User: The target is the ribosomal processing cysteine protease Prp from Bacillota: MIRAVFFRDGQGAITRFEITGHAGFADRGDDIVCAAVSALGQAAILGLEEVLHLVPEVELDEEGRLVCQLPGDVPADLQRAAQAILETARIGIQAIASDYDEYVRVEERSTGGR
The starting antibody Fv is: VH: QVQLQESGPGLVKPSETLSLTCTVSGFPVSLNYLHWVRQAPGKGLEWLGVINLNGVTYYNTPFTSRLTISVDTSKNQFSLKLSSVTAADTAVYYCARLNLLKKDHWGQGTLVTVSS VL: EIVLTQSPDFQSVTPKEKVTITCRASQSVSITLHWYQQKPDQSPKLLIKHATELVSGIPSRFSGSGSGTDFTLTINSLEAEDAATYYCQQETLYPITFGQGTKLEIK

Predicted starting complex, target first:
């Protein structure tokens, strides 16, 4: 099962996301559910970098764990656009989870506790 | 154990292409952001550019027309090419993984001199 | 492009003194500003990340403060081994930029 976790600050802004696990929909290399979720996560990173020129803190490990964290406080004039990119990725992954609920789960967490 | 090591010619003629390779151990180049930074003798640090997880590059503005950063995953290496060099390109060149979710790792640096 | 201006460019200091180095950004970098130490013939070494976060293994006499555009690196009770050049760096926006450096020498 893929887990996509979106972390929100006290104002409800997404500050970090993590994508872990494997869908188990098909064999490695042929798993279209894994590929779709990964593409949405990486598209968000590219949007932050290419469109907004932000420098996110990104980690990808050999197990396929993807982490993206926004730099500190995002510049005020970029905050709305950054959230649009991140919310679009979350909504897209949620749409996949709705169609493949045995294989993908979306969670939200608070960075400060809720 | 993480190690980055720069290699390449220490002397390059003006107008030619400066070419360096960073050999990486301890992590796969395909899973990391990989940077080049240089330092002219007696001067400060200058960021040259980065290649991301998807092979997309971002170059510092003065270098956009001359700089190429690339990855060779089969050798676990990444490289820098700087075309049309002048004496102003004489510097120590560093390869680095600048990952603040983890620890930074820098190569030892290699001096490249541009001279006739 | 975000320009980082350090002050002073150079300072001659006595051991056990408190040393303060400043970095001013041309526009807000929030807290995504880092401090490096570089000794002669060595690679840069990260001291402080995210303006205030001391990197593991770095002596507690080093500290960082500030946010937005004005940042400070402090060395409480300077030691002889702290003679080096110090750089601030921002990683909020591409291109990534460094300050021009502050050289500390021991009197």
């Amino acid at each position: 099962m893929i887990r996509a976790v979106f972390f929100r600050d006290g104002q409800g802004a997404i500050t970090r996301f993590e994508i872990t696990g494997h869908a188990g929909f098909a064999d490695r290399g042929d798993d279209i559910v894994c590929a779709a979720v990964s593409a949405l996560g990486q598209a968000a990173i590219l949007g932050l970098e290419e469109v907004l020129h932000l420098v996110p803190e990104v980690e990808l490990d050999e197990e396929g764990r993807l982490v993206c964290q926004l730099p500190g406080d995002v510049p005020a004039d970029l905050q709305r656009a950054a959230q649009a990119i991140l919310e679009t990725a979350r909504i897209g992954i949620q749409a996949i989870a709705s169609d493949y609920d045995e294989y993908v789960r979306v969670e939200e967490r608070s960075t400060g506790g809720r | 154990q993480v190690q980055l090591q720069e290699s390449g010619p220490g002397l390059v003629k003006p107008s030619e292409t400066l070419s360096l390779t960073c050999t990486v151990s301890g992590f796969p180049v395909s899973l990391n952001y990989l940077h080049w930074v240089r330092q002219a003798p007696g001067k400060g640090l200058e960021w040259l550019g980065v290649i991301n997880l998807n092979g997309v590059t971002y170059y510092n503005t003065p270098f956009t027309s001359r700089l190429t950063i690339s990855v060779d995953t089969s050798k676990n290496q990444f490289s820098l090419k700087l075309s049309s060099v002048t004496a102003a390109d004489t510097a120590v060149y560093y390869c680095a993984r600048l990952n603040l979710l983890k620890k930074d790792h820098w190569g030892q640096g290699t001096l490249v001199t541009v001279s006739s | 492009e975000i320009v980082l201006t350090q002050s002073p460019d150079f300072q001659s200091v006595t051991p056990k003194e408190k040393v303060t180095i400043t970095c001013r950004a041309s526009q807000s970098v929030s807290i995504t500003l880092h401090w490096y130490q570089q000794k002669p013939d060595q690679s840069p070494k990260l001291l402080i990340k995210h303006a205030t976060e001391l990197v593991s293994g770095i002596p507690s006499r080093f500290s960082g403060s500030g946010s937005g555009t004005d940042f400070t690196l402090t060395i409480n009770s300077l030691e002889a081994e702290d003679a080096a050049t110090y750089y601030c760096q921002q990683e909020t926006l591409y291109p990534i930029t460094f300050g021009q450096g502050t050289k500390l020498e021991i009197k």
Where is the site?

Advisor: It spans Prp's helical residues from Gln42 to Glu50, the loop and strand from His53 to Glu62, and a loop around Pro71. All structures and effects here come from comparing computed models, not from measurement. Numbering is sequential along each chain; antibody residues are marked heavy or light, and the rest are Prp's.

User: What does heavy Y58H with light L93S do?

Advisor: Heavy Tyr58 lies against Glu49 and Glu50, light Leu93 against Leu54. The mutant scores far below the parent sequence, meaning the best so far. It has no reliable pose, so lost packing is only a possible cause.

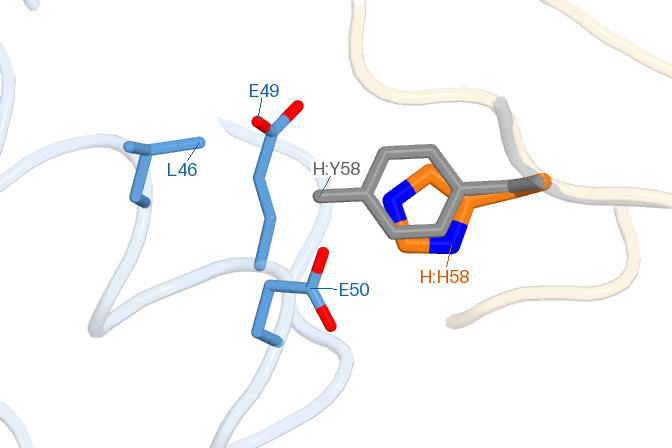
Heavy Y58H overlaid on the parent pose near Glu49 and Glu50, with the old side chain gray, the new orange and target residues blue. Each close-up shows one of several predicted models, with close polar atoms joined by dashes; the text goes by what most predictions agree on, which may be fewer bonds.

User: And heavy Y33I/K102H?

Advisor: Heavy Tyr33 hydrogen-bonds to Glu49 and touches Val58; heavy Lys102 forms a salt bridge with Glu59. Predicted affinity is far lower. Placement is uncertain, but both glutamates plausibly lose their partners.

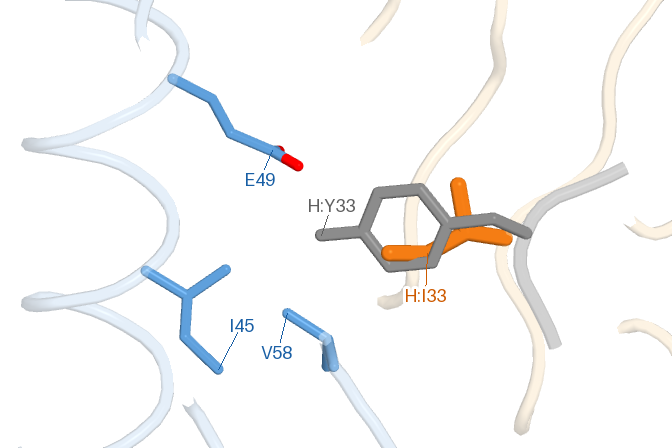
Heavy Y33I with Ile45, Glu49 and Val58.

User: Heavy N54L/K103A?

Advisor: Heavy Asn54 hydrogen-bonds to Gln42; heavy Lys103 has no lasting contact. This mutant is superior by the score and becomes the parent sequence. Heavy Leu54 meets Gln42 and Leu46 while heavy Ala103 stays unengaged, suggesting a hydrophobic gain, though neither substitution is isolated.

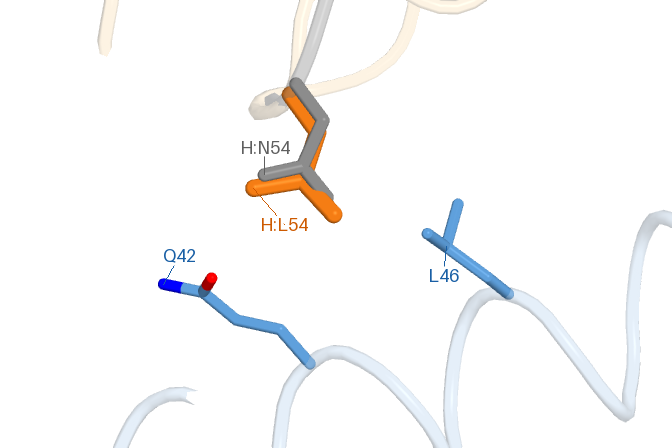
Heavy N54L with Gln42 and Leu46.

User: Light T32K/L93V?

Advisor: Light Thr32 rests on Pro71, light Leu93 on Leu54. The pair underperforms in silico. Light Lys32 bonds to Glu57 and the Val55 backbone, but light Val93 only grazes the loop and light Tyr94 loses Leu54. Lost packing may outweigh the polar gains.

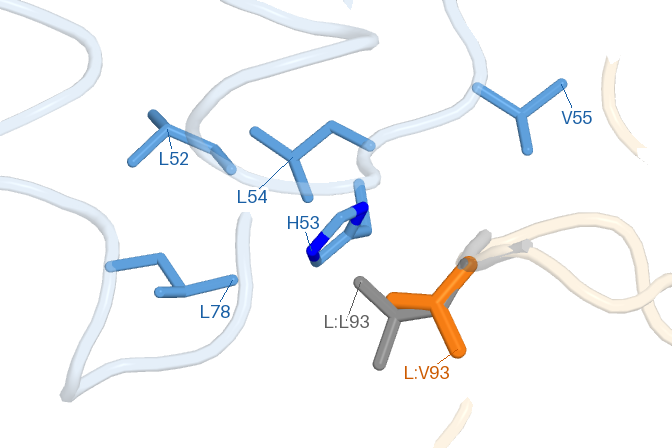
Light L93V with His53, Leu54 and Val55.

User: Heavy P28L with light T32A?

Advisor: Heavy Pro28 hardly reaches Glu62; light Thr32 contacts Pro71. Predicted affinity is far higher, and both substitutions carry forward. Heavy Leu28 settles against Glu62, heavy Leu100 gains Glu57, and light Ala32 just brushes Pro71. More reach at one edge and less bulk at the other may improve seating.

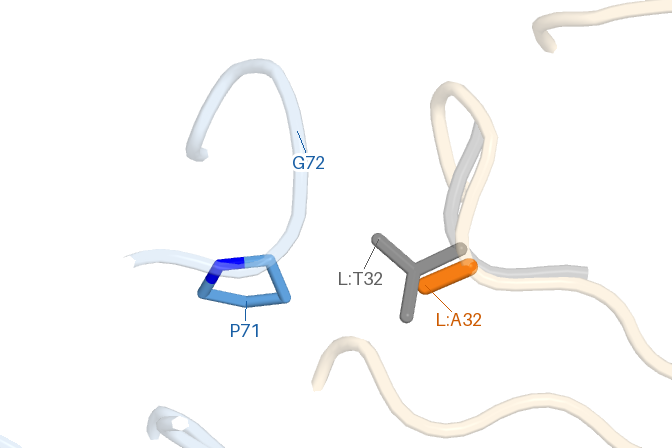
Light T32A with Pro71 and Gly72.

User: Heavy K102T with light I31H?

Advisor: Heavy Lys102 pairs with Glu59, and light Ile31 covers Gly72. The mutant is inferior by the score. Heavy Thr102 and light His31 merely skim Glu59 and Asp73, respectively, so the missing salt bridge and packing could both matter.

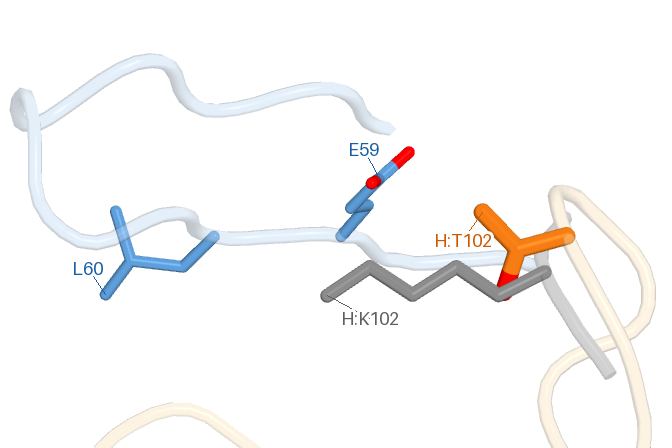
Heavy K102T with Glu59 and Leu60.

User: Light S30Q/A32V?

Advisor: Light Ser30 touches Gly72 and hydrogen-bonds to the Asp73 backbone; light Ala32 brushes Pro71. This scores below the parent sequence. Light Val32 packs against Pro71, but light Gln30 touches Asp73 without the bond, perhaps being too long to make it.

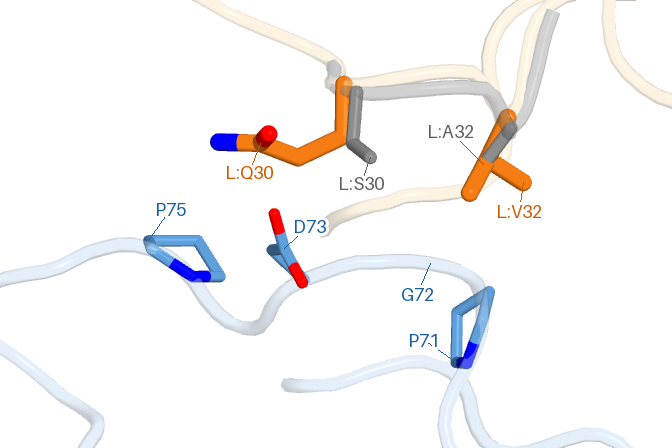
Light S30Q/A32V with Pro71, Gly72 and Asp73.

User: Heavy Y58L with light T92E?

Advisor: Heavy Tyr58 hydrogen-bonds to Glu49; light Thr92 touches Pro75 and pairs backbones with Val55. The mutant underperforms badly in silico. No dependable pose emerges, though removing a donor and adding negative charge may suit this acidic surface poorly.

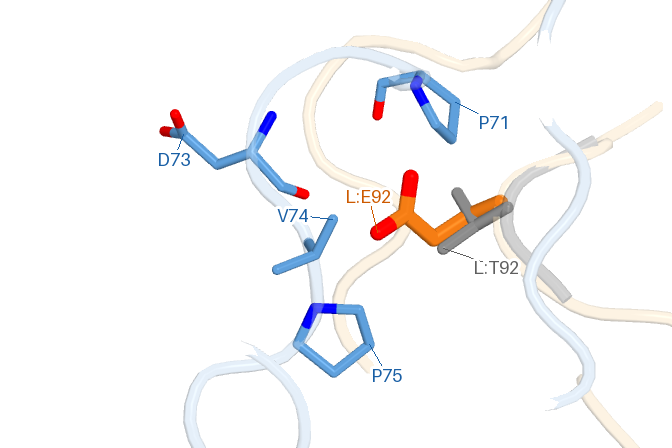
Light T92E overlaid on the parent pose near Pro71, Asp73 and Pro75.

User: Heavy L100A with light S30D?

Advisor: Heavy Leu100 contacts Glu57, and light Ser30 bonds to the Asp73 backbone. Predicted affinity is about unchanged, so the parent sequence stays. Both replacements keep those contacts, which may explain the tolerance despite like charges at light Asp30 and Prp's Asp73.

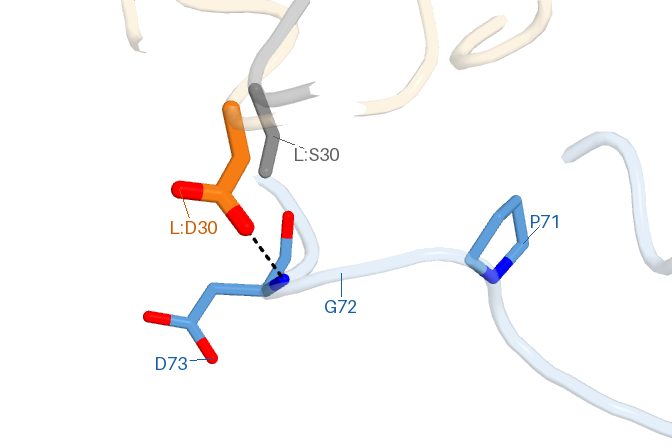
Light S30D with Pro71, Gly72 and Asp73.

User: Heavy L54T/Y58H?

Advisor: Heavy Leu54 touches Gln42 and Leu46; heavy Tyr58 engages Glu49 and Glu50. The mutant scores about level and is not kept. Heavy Thr54 retains Leu46, and heavy His58 hydrogen-bonds to Glu50. That hints that light L93S drove the earlier loss alongside this histidine, although the background differs.

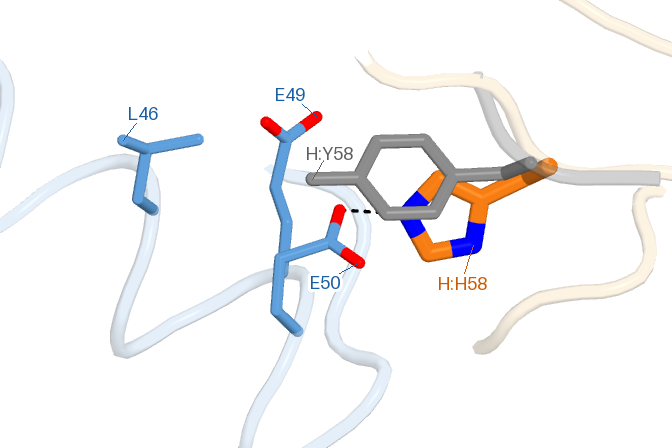
Heavy Y58H with Leu46, Glu49 and Glu50.

User: Heavy L31K/L53W?

Advisor: Both leucines contact Leu60, and heavy Leu31 also meets Glu62. The result is comparable by the score, leaving the parent sequence in place. Heavy Trp53 adds Gln42, Ile45 and Val58, but heavy Lys31 makes little contact and heavy Asn52 loses its Glu49 bond. Gains and losses may cancel.

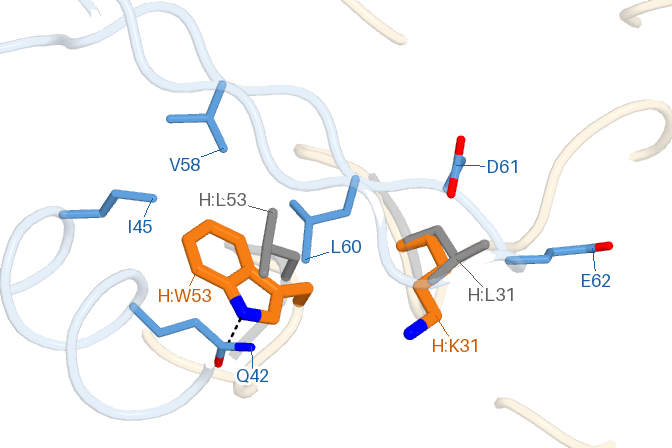
Heavy L31K/L53W with Gln42, Ile45, Val58, Leu60 and Glu62.

User: Heavy L53F with light T92L?

Advisor: Heavy Leu53 touches Leu60; light Thr92 meets Pro75 and the Val55 backbone. This mutant outperforms the parent sequence in silico and replaces it. Heavy Phe53 spans Gln42, Ile45, Val58 and Leu60, while light Leu92 keeps the old contacts and adds Pro71. Fuller nonpolar packing at either position could be responsible.

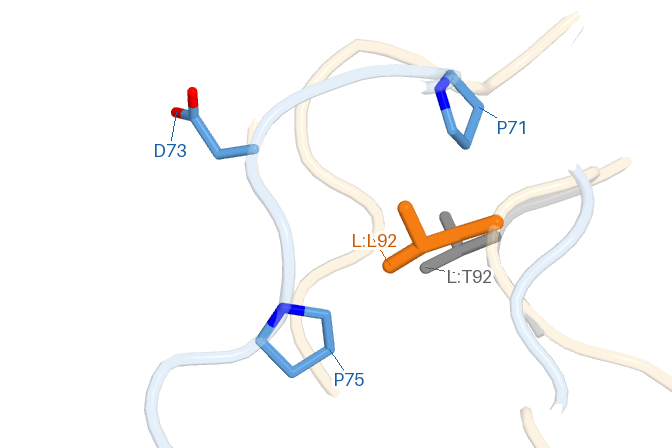
Light T92L with Pro71, Asp73 and Pro75.

User: Heavy Y58K/L101R?

Advisor: Heavy Tyr58 bonds to Glu49 and Glu50; heavy Leu101 covers Glu57 through Glu59 and Val67. Predicted affinity is similar, and neither substitution is kept. Heavy Lys58 bonds to His53 and the Glu49 backbone. Heavy Arg101 takes the Glu59 salt bridge from heavy Lys102 and nears the like-charged Arg16, probably an even trade overall.

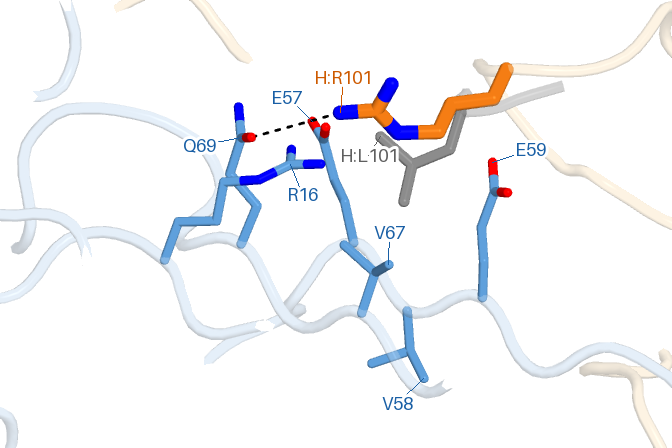
Heavy L101R with Arg16, Glu59 and Gln69.

User: Heavy N52W/L100H?

Advisor: Heavy Asn52 hydrogen-bonds to Glu49, and heavy Leu100 lies against Glu57. The mutant is far inferior by the score. Heavy His100 scarcely reaches Glu57. Heavy Trp52 trades the bond for Ile45, Leu46 and Val58, apparently crowding out heavy Phe53, which loses most of its packing.

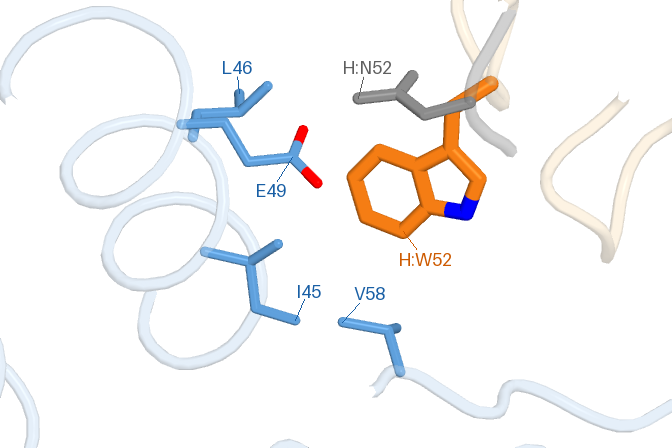
Heavy N52W with Ile45, Leu46, Glu49 and Val58.

User: Heavy N52W with light S30K?

Advisor: Heavy Asn52 bonds to Glu49, light Ser30 to the Asp73 backbone. This scores far below the parent sequence. Its pose is unresolved; the recurring tryptophan is the likelier cause, though it is not tested alone.

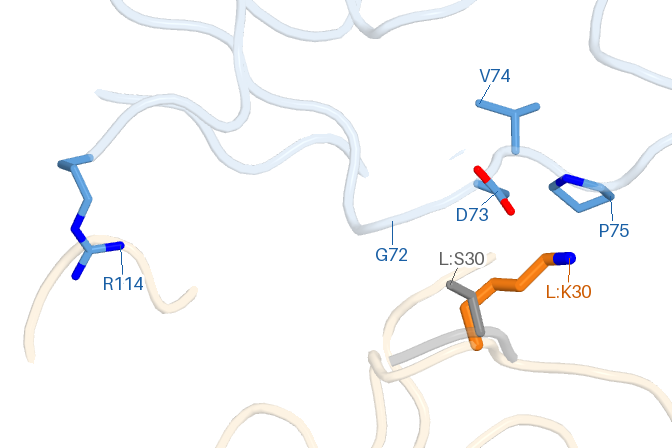
Light S30K with Gly72, Asp73 and Arg114.

User: Heavy Y33E/L54I?

Advisor: Heavy Tyr33 engages Glu49 and Val58; heavy Leu54 meets Gln42 and Leu46. Predicted affinity is much lower. Without a trustworthy pose, repulsion between heavy Glu33 and Prp's Glu49 remains an inference.

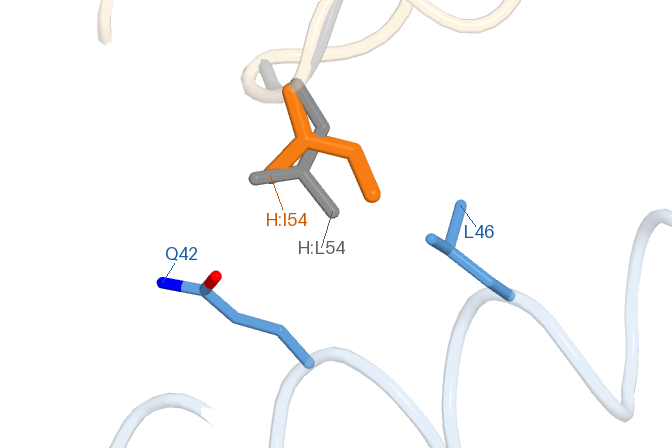
Heavy L54I overlaid on the parent pose near Gln42 and Leu46.

User: Heavy Y58L with light Y94S?

Advisor: Both tyrosines hydrogen-bond to Glu49, and light Tyr94 also lines His53 through Val55. In silico, the mutant underperforms by a wide margin. It cannot be placed reliably, perhaps because Glu49 loses both aromatic partners at once.

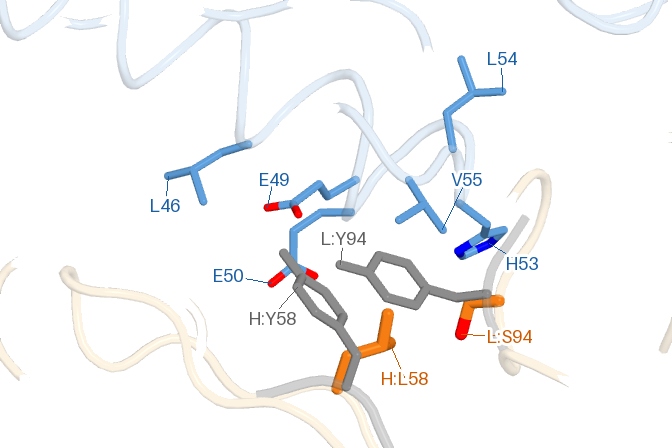
Heavy Y58L and light Y94S overlaid on the parent pose near Glu49, Glu50 and His53 through Val55.

User: Heavy N99L with light L93Q?

Advisor: Heavy Asn99 grazes Val58, and light Leu93 sits against Leu54. The mutant scores far below the parent sequence. There are no reliable contacts to explain why, but every mutant replacing light Leu93 fares worse, suggesting its hydrophobic reach matters.

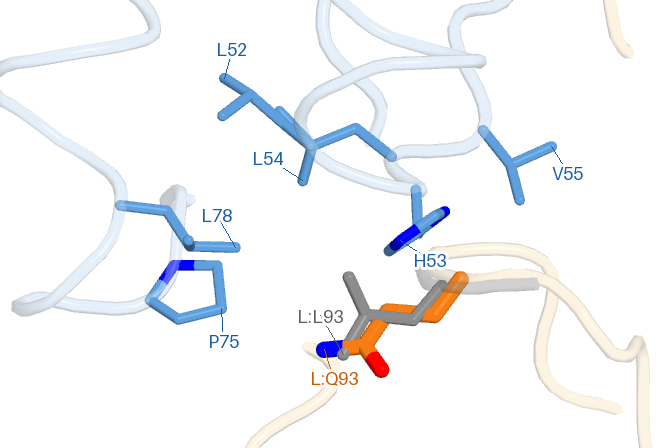
Light L93Q overlaid on the parent pose near Leu54, Pro75 and Leu78.

User: Which sequence comes out best overall?

Advisor: The one carrying heavy P28L/L53F/N54L/K103A and light T32A/T92L, with a confidently modelled interface and far higher predicted affinity than the start: VH: QVQLQESGPGLVKPSETLSLTCTVSGFLVSLNYLHWVRQAPGKGLEWLGVINFLGVTYYNTPFTSRLTISVDTSKNQFSLKLSSVTAADTAVYYCARLNLLKADHWGQGTLVTVSS VL: EIVLTQSPDFQSVTPKEKVTITCRASQSVSIALHWYQQKPDQSPKLLIKHATELVSGIPSRFSGSGSGTDFTLTINSLEAEDAATYYCQQELLYPITFGQGTKLEIK

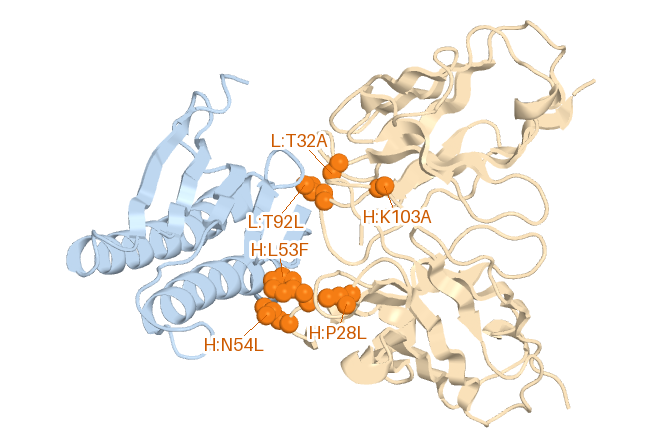
The final complex, with Prp pale blue, the antibody pale orange and side chains differing from the start as orange spheres.

User: What does Prp want from a binder?

Advisor: The predictions favor hydrogen-bond donors around Glu49: heavy Tyr33, heavy Asn52, heavy Tyr58 and light Tyr94. Histidine or lysine appears tolerable at heavy 58. Heavy Lys102 supplies a positive charge for Glu59, and a short polar residue at light 30 suits the Asp73 backbone.

Around these, they favor nonpolar packing: heavy Phe53 between helix and strand, heavy Leu54 on Leu46, heavy Leu28 beside Glu62, light Leu93 on Prp's Leu54, and light Leu92 with a small light Ala32 at Pro71.

They disfavor great bulk at heavy 52, leucine at heavy 58, shorter or polar residues at light 93, and losing the tyrosine at heavy 33 or light 94. Because the substitutions come in pairs, each single-position preference remains an inference.